Target, an ABATE domain-containing protein from Pseudonocardiales: MTSARGAEFVLLGGRPSLDIVATLGRRHTAAPVERVPDPESFARWLLAAGVLQEPAAVSDPQLLGARTLRESIYGAIRASMDARAADQAALDVVNSYARRPDLPPQLYDDGGALQVAPGEVGEPVAAALATIARDAVHLLGGPQARRIKRCDHPDCSTLFVDETQAARRRWCSMERCGNQIKVAGYRRRRPT

Starting antibody Fv: VH: EVQLVQSGAEVKKPGESLKISCKGSGYDYGVFLIGWVRQMPGEGLEWLGIIEYYSKPAKYSPSFQGQVTISVDKSINTAYLHWSSLKASDTAMYFCARVIILDLSRDQPVMFPLPWGQGTLVTVSS VL: EIQMTQSPSTLSASVGDRVTITCRASQSIGDALAWYQQKPGKAPKLLIYKADNLYSGVPSRFSASGSGTEFTLTISGLQPDDFATYYCQQSEDLTIAFGQGTKVEIK

The site is largely helical, with a hydrophobic patch around target Leu64 and charged residues such as Arg67, Arg84, Arg100 and Glu123. Antibody residues are marked HC (heavy chain) or LC (light chain) and numbered sequentially along each chain; unmarked residues belong to the target. All structures and effects described here are computed predictions, not measurements. Each candidate is built on and compared with the template, the best design so far.

The first candidate makes two mutations in CDR-H3: HC Ile101 to Val and HC Arg106 to Ala. The isoleucine rests on Leu64 and Thr68, while the arginine touches Glu123 but lies near Arg100. The pair is predicted to boost binding and becomes the template. Valine keeps the same partners, and alanine makes no lasting contact. Relief of repulsion from Arg100 may contribute, though neither mutation is tested alone.

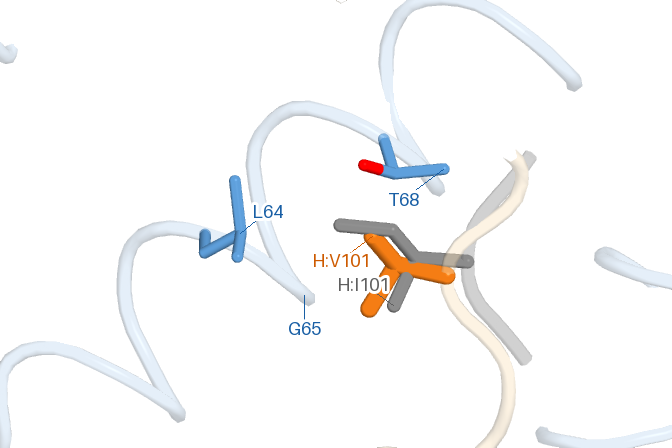
HC Ile101 to Val beside Leu64, Gly65 and Thr68, with the old side chain gray, the new one orange and target residues blue. In every panel, a dashed line is a polar contact in that particular model; only those that persist from model to model count as bonds in the text.

Next come HC Asp28 to Leu and HC Leu33 to Tyr, in CDR-H1. The aspartate forms a salt bridge with Arg84, although Asp82 is nearby, and the leucine lies against Leu64. This candidate comes out behind in the prediction. Tyrosine still meets Leu64, but the new leucine finds no partner, and HC Ser55 loses its hydrogen bond to Arg67. The missing salt bridge or the bulkier ring could be responsible.

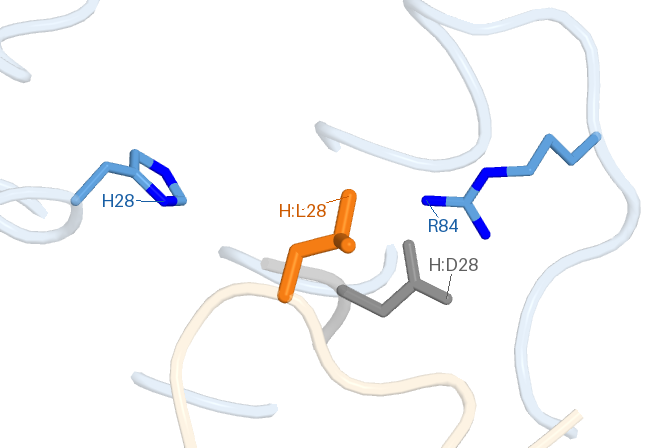
HC Asp28 to Leu, with target His28 and Arg84.

HC Tyr54 to Ser removes a CDR-H2 ring that sits against Leu24 and Pro32. The mutation is predicted to be harmless but brings no gain, so the template stands. Serine does not hold on to the target, suggesting that this ring's packing is dispensable.

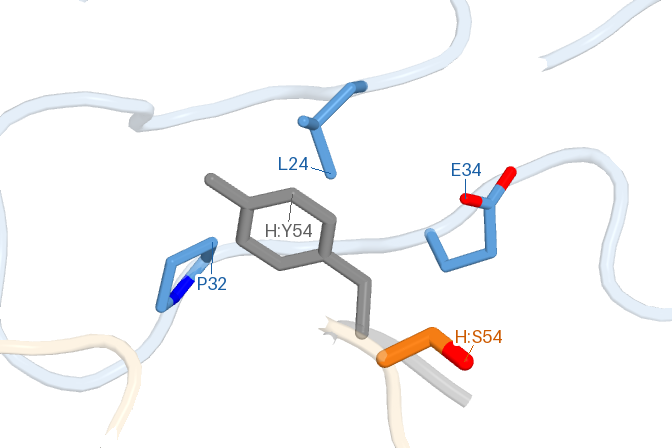
HC Tyr54 to Ser, with Leu24, Pro32 and Glu34.

HC Leu102 to Asn replaces a side chain nestled against Asp92, Val93 and Ser96. Predicted binding is essentially unchanged, and leucine stays. Asparagine donates or accepts a hydrogen bond at Ser96, which may offset the lost packing on this partly polar surface.

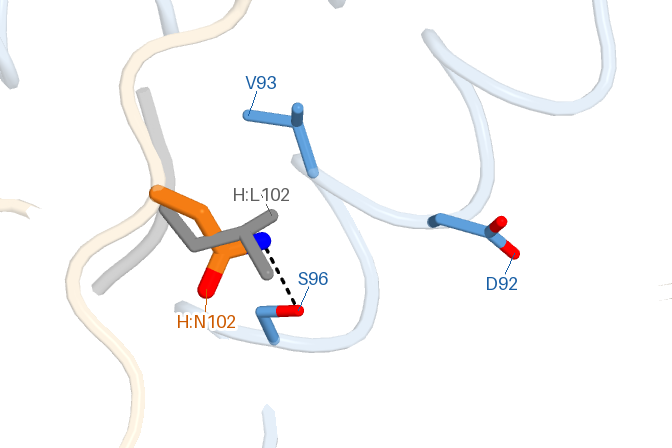
HC Leu102 to Asn, with Asp92, Val93 and Ser96.

One position along, HC Asp103 to Pro changes a residue that leans on Arg100. This is predicted to strengthen binding and is carried forward. Proline lies against Ser96 and Tyr97 as well as Arg100. Its nonpolar ring probably fits this surface better than a carboxylate, and it may also steady the loop by restricting the backbone.

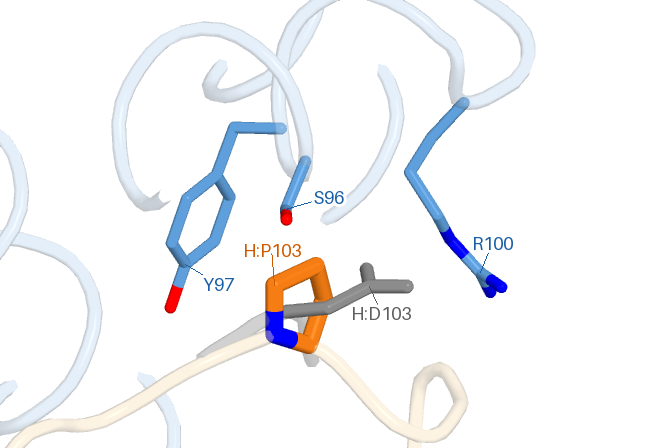
HC Asp103 to Pro, with Ser96, Tyr97 and Arg100.

The following candidate combines HC Ser105 to Asp with HC Pro109 to Tyr. The serine only grazes Arg100, and the proline contacts Pro61. Together the mutations come out ahead in the prediction, and both join the template. Aspartate forms a salt bridge with Arg100, while tyrosine spreads across Pro61, Gln62, Gly65 and Tyr97. Charge pairing and broader packing are both plausible sources of the gain.

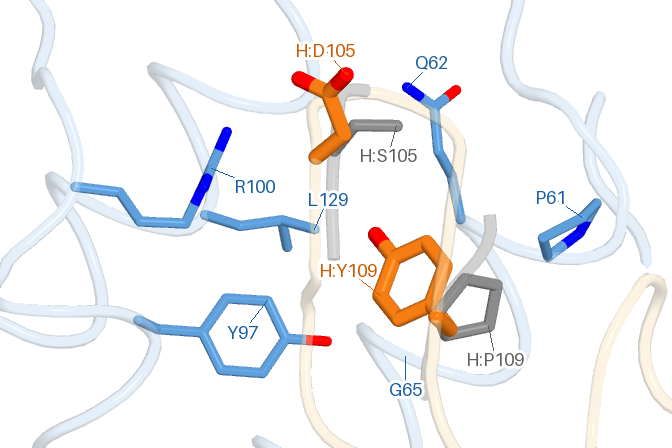
HC Pro109 to Tyr and HC Ser105 to Asp, with Pro61, Gln62, Gly65, Tyr97 and Arg100.

HC Pro103 to Glu is then paired with LC Leu94 to Ile. The proline covers Ser96, Tyr97 and Arg100, and the CDR-L3 leucine touches Pro61 and Leu64. The candidate is predicted to weaken binding sharply and is dropped. Glutamate retains only Tyr97, and isoleucine merely brushes Leu64. Given the earlier gain from proline, its removal is the likelier cause.

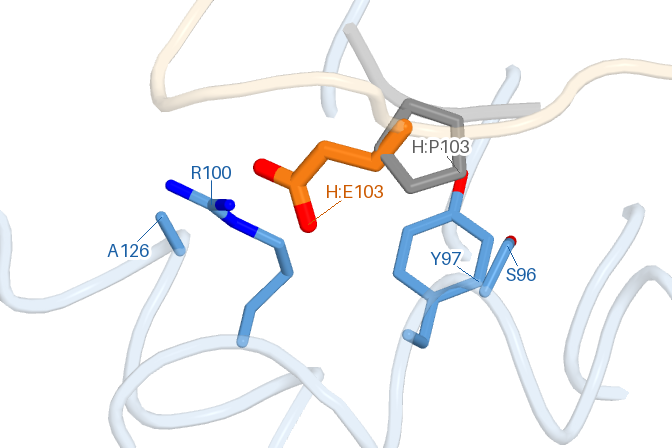
HC Pro103 to Glu, with Ser96, Tyr97, Arg100 and Ala126.

HC Glu52 to Asp and HC Asp107 to Lys both concern charged residues. The glutamate pairs with Arg67, and the aspartate lies close to the similarly negative Glu123. This combination is predicted to be helpful and becomes the template. HC Asp52 keeps the Arg67 salt bridge and touches Leu64, while HC Lys107 forms a salt bridge with Glu123. HC Val101 also gains a backbone hydrogen bond to Tyr97, though some packing is lost elsewhere. Turning repulsion into attraction is an appealing explanation, but the shorter acid may share the credit.

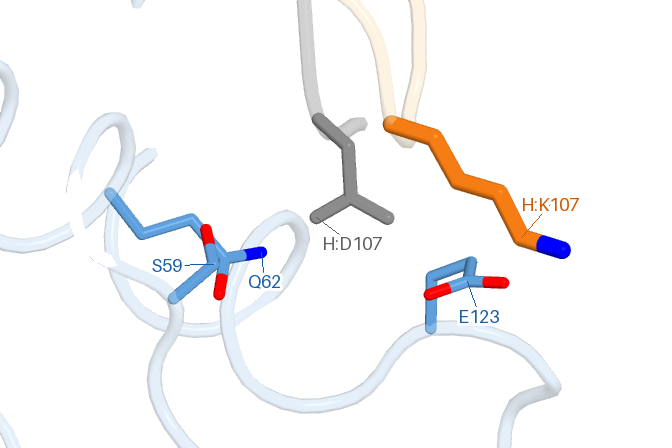
HC Asp107 to Lys, with Ser59, Gln62 and Glu123.

LC Leu94 to Pro revisits the leucine on Pro61 and Leu64. The prediction hardly moves, and the template is kept. Proline makes no persistent contact, so this position seems to contribute little. That strengthens the suspicion that HC Pro103 to Glu caused the earlier sharp loss.

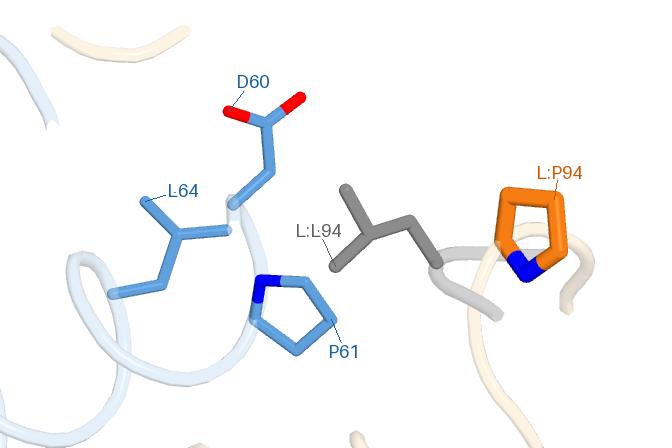
LC Leu94 to Pro, with Asp60, Pro61 and Leu64.

Another candidate carries HC Leu33 to Phe and HC Lys107 to Pro. The leucine contacts Leu64, and the lysine pairs with Glu123. These mutations are predicted to diminish binding greatly and are rejected. Phenylalanine reaches Leu64 and Arg67, but proline scarcely meets Glu123. Losing the salt bridge is probably costly, and proline may distort the loop here. The aromatic ring could also be at fault, since tyrosine at HC 33 was likewise part of a losing pair.

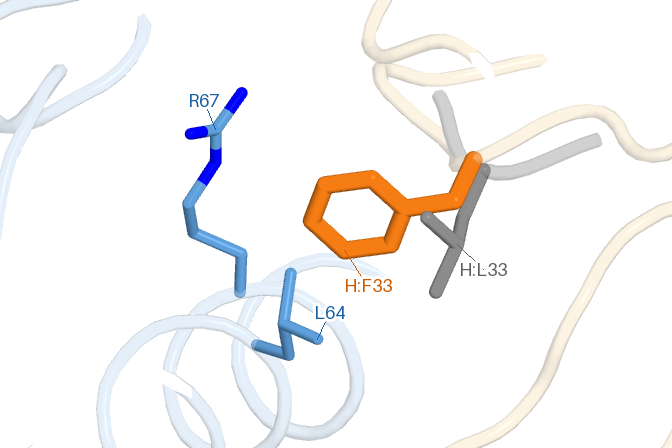
HC Leu33 to Phe, with Leu64 and Arg67.

HC Asp52 to Glu and HC Tyr109 to Pro restore two starting residues. In the template, the aspartate engages Leu64 and Arg67, and the tyrosine rests on Pro61 and Gln62. The reversions come out behind in the prediction and are not kept. Glutamate preserves the aspartate's contacts, whereas proline loses Gln62, and the HC Val101 hydrogen bond to Tyr97 disappears. This hints that the tyrosine matters, without isolating it.

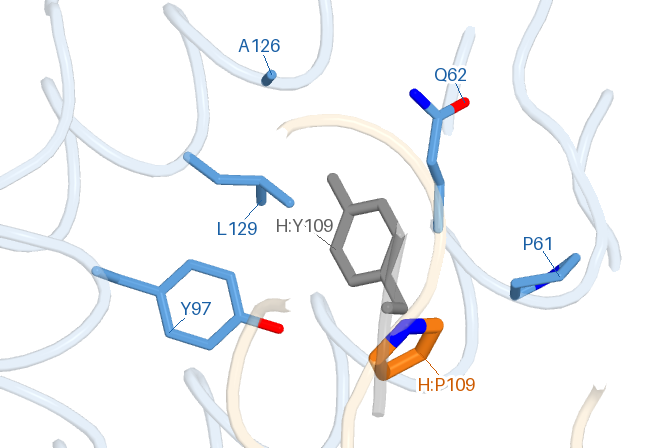
HC Tyr109 to Pro, with Pro61, Gln62, Tyr97, Ala126 and Leu129.

Back in CDR-H1, HC Tyr27 to Val accompanies HC Tyr29 to His. The first tyrosine lies along Arg84 and hydrogen bonds to it and to the Ala85 backbone; the second just skims Tyr74. Predicted binding stays about level, so both tyrosines remain. Valine has only a glancing contact with Arg84, histidine still skims Tyr74, and HC Phe32 picks up Glu71. The contacts do not clearly explain why losing the hydrogen bonds costs so little.

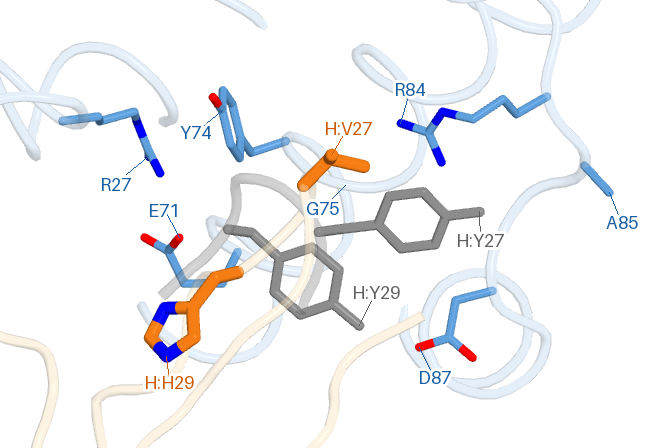
HC Tyr27 to Val and HC Tyr29 to His, with Glu71, Tyr74, Arg84 and Ala85.

LC Tyr55 to Phe removes the hydroxyl from a CDR-L2 ring in faint contact with Ala89 and Asp92. It is predicted to be neutral and is not adopted. Phenylalanine settles against Ala89 while HC Leu102 slips off Ser96, perhaps an even trade.

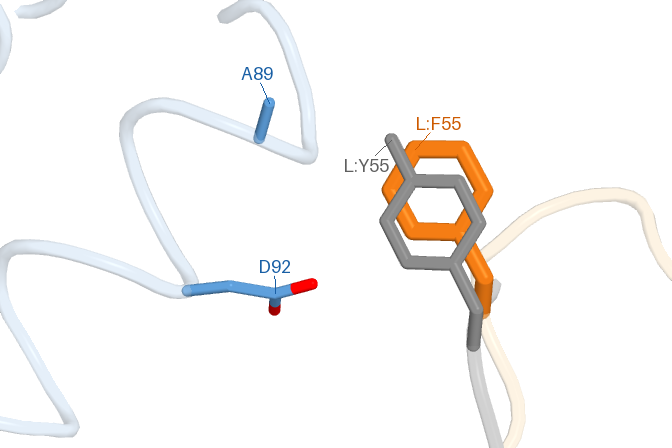
LC Tyr55 to Phe, with Ala89 and Asp92.

HC Asp52 to Ser is combined with HC Pro103 to Glu, altering both the partner of Arg67 and Leu64 and the ring on Ser96, Tyr97 and Arg100. The pair is predicted to be very harmful, leaving the template unchanged. Serine loses hold of the target, and the salt bridge between HC Lys107 and Glu123 breaks. Glutamate hydrogen bonds to Gln62 and makes a backbone hydrogen bond with Tyr97, but these apparently cannot make up for the losses.

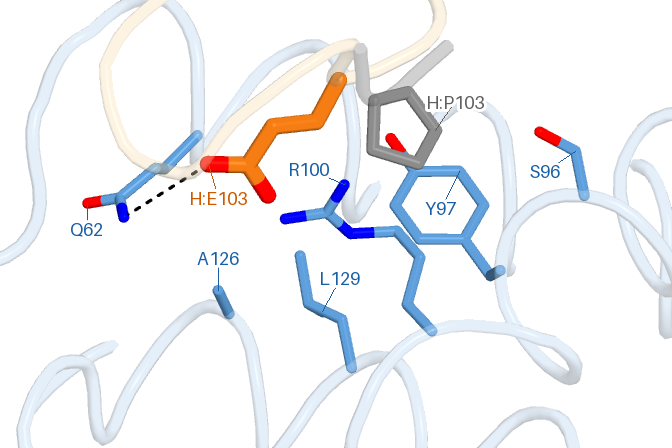
HC Pro103 to Glu, with Gln62, Ser96, Tyr97 and Arg100.

The best design overall carries HC Asp52, Val101, Pro103, Asp105, Ala106, Lys107 and Tyr109, with the light chain unchanged. It comes out far ahead of the starting antibody in the prediction, and its interface is modelled with confidence.

Final sequence: VH: EVQLVQSGAEVKKPGESLKISCKGSGYDYGVFLIGWVRQMPGEGLEWLGIIDYYSKPAKYSPSFQGQVTISVDKSINTAYLHWSSLKASDTAMYFCARVIVLPLDAKQYVMFPLPWGQGTLVTVSS VL: EIQMTQSPSTLSASVGDRVTITCRASQSIGDALAWYQQKPGKAPKLLIYKADNLYSGVPSRFSASGSGTEFTLTISGLQPDDFATYYCQQSEDLTIAFGQGTKVEIK

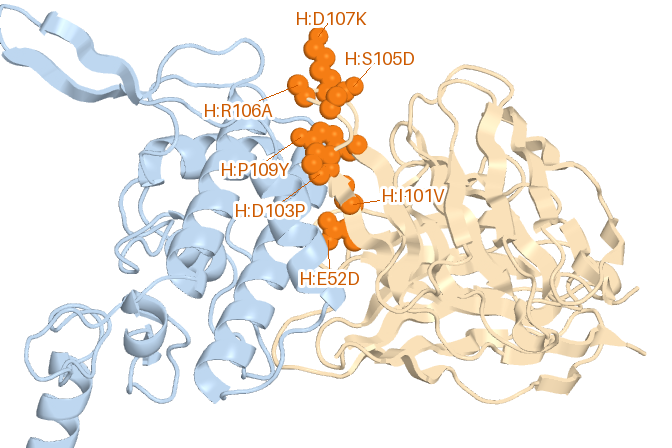
The final complex, with the target pale blue, the antibody pale orange and the mutated side chains as orange spheres.

Against this target, the predictions favor an interface led by CDR-H3. The clearest preference is for proline at HC 103, against Ser96, Tyr97 and Arg100. Paired mutations support a positive residue at HC 107 facing Glu123, an acid at HC 52 facing Arg67, an aromatic ring at HC 109 over Pro61 and Gln62, and aliphatic side chains at HC 33 and 101 on Leu64. Near Arg100, alanine at HC 106 and aspartate at HC 105 accompany gains, although the latter's salt bridge does not persist in the final model. HC 27, 29, 54 and 102 and LC 55 and 94 appear more tolerant. The predictions argue against placing like charges opposite Arg100 or Glu123, putting glutamate at HC 103 and, less certainly, enlarging HC 33 or removing the charges at HC 28, 52 and 107.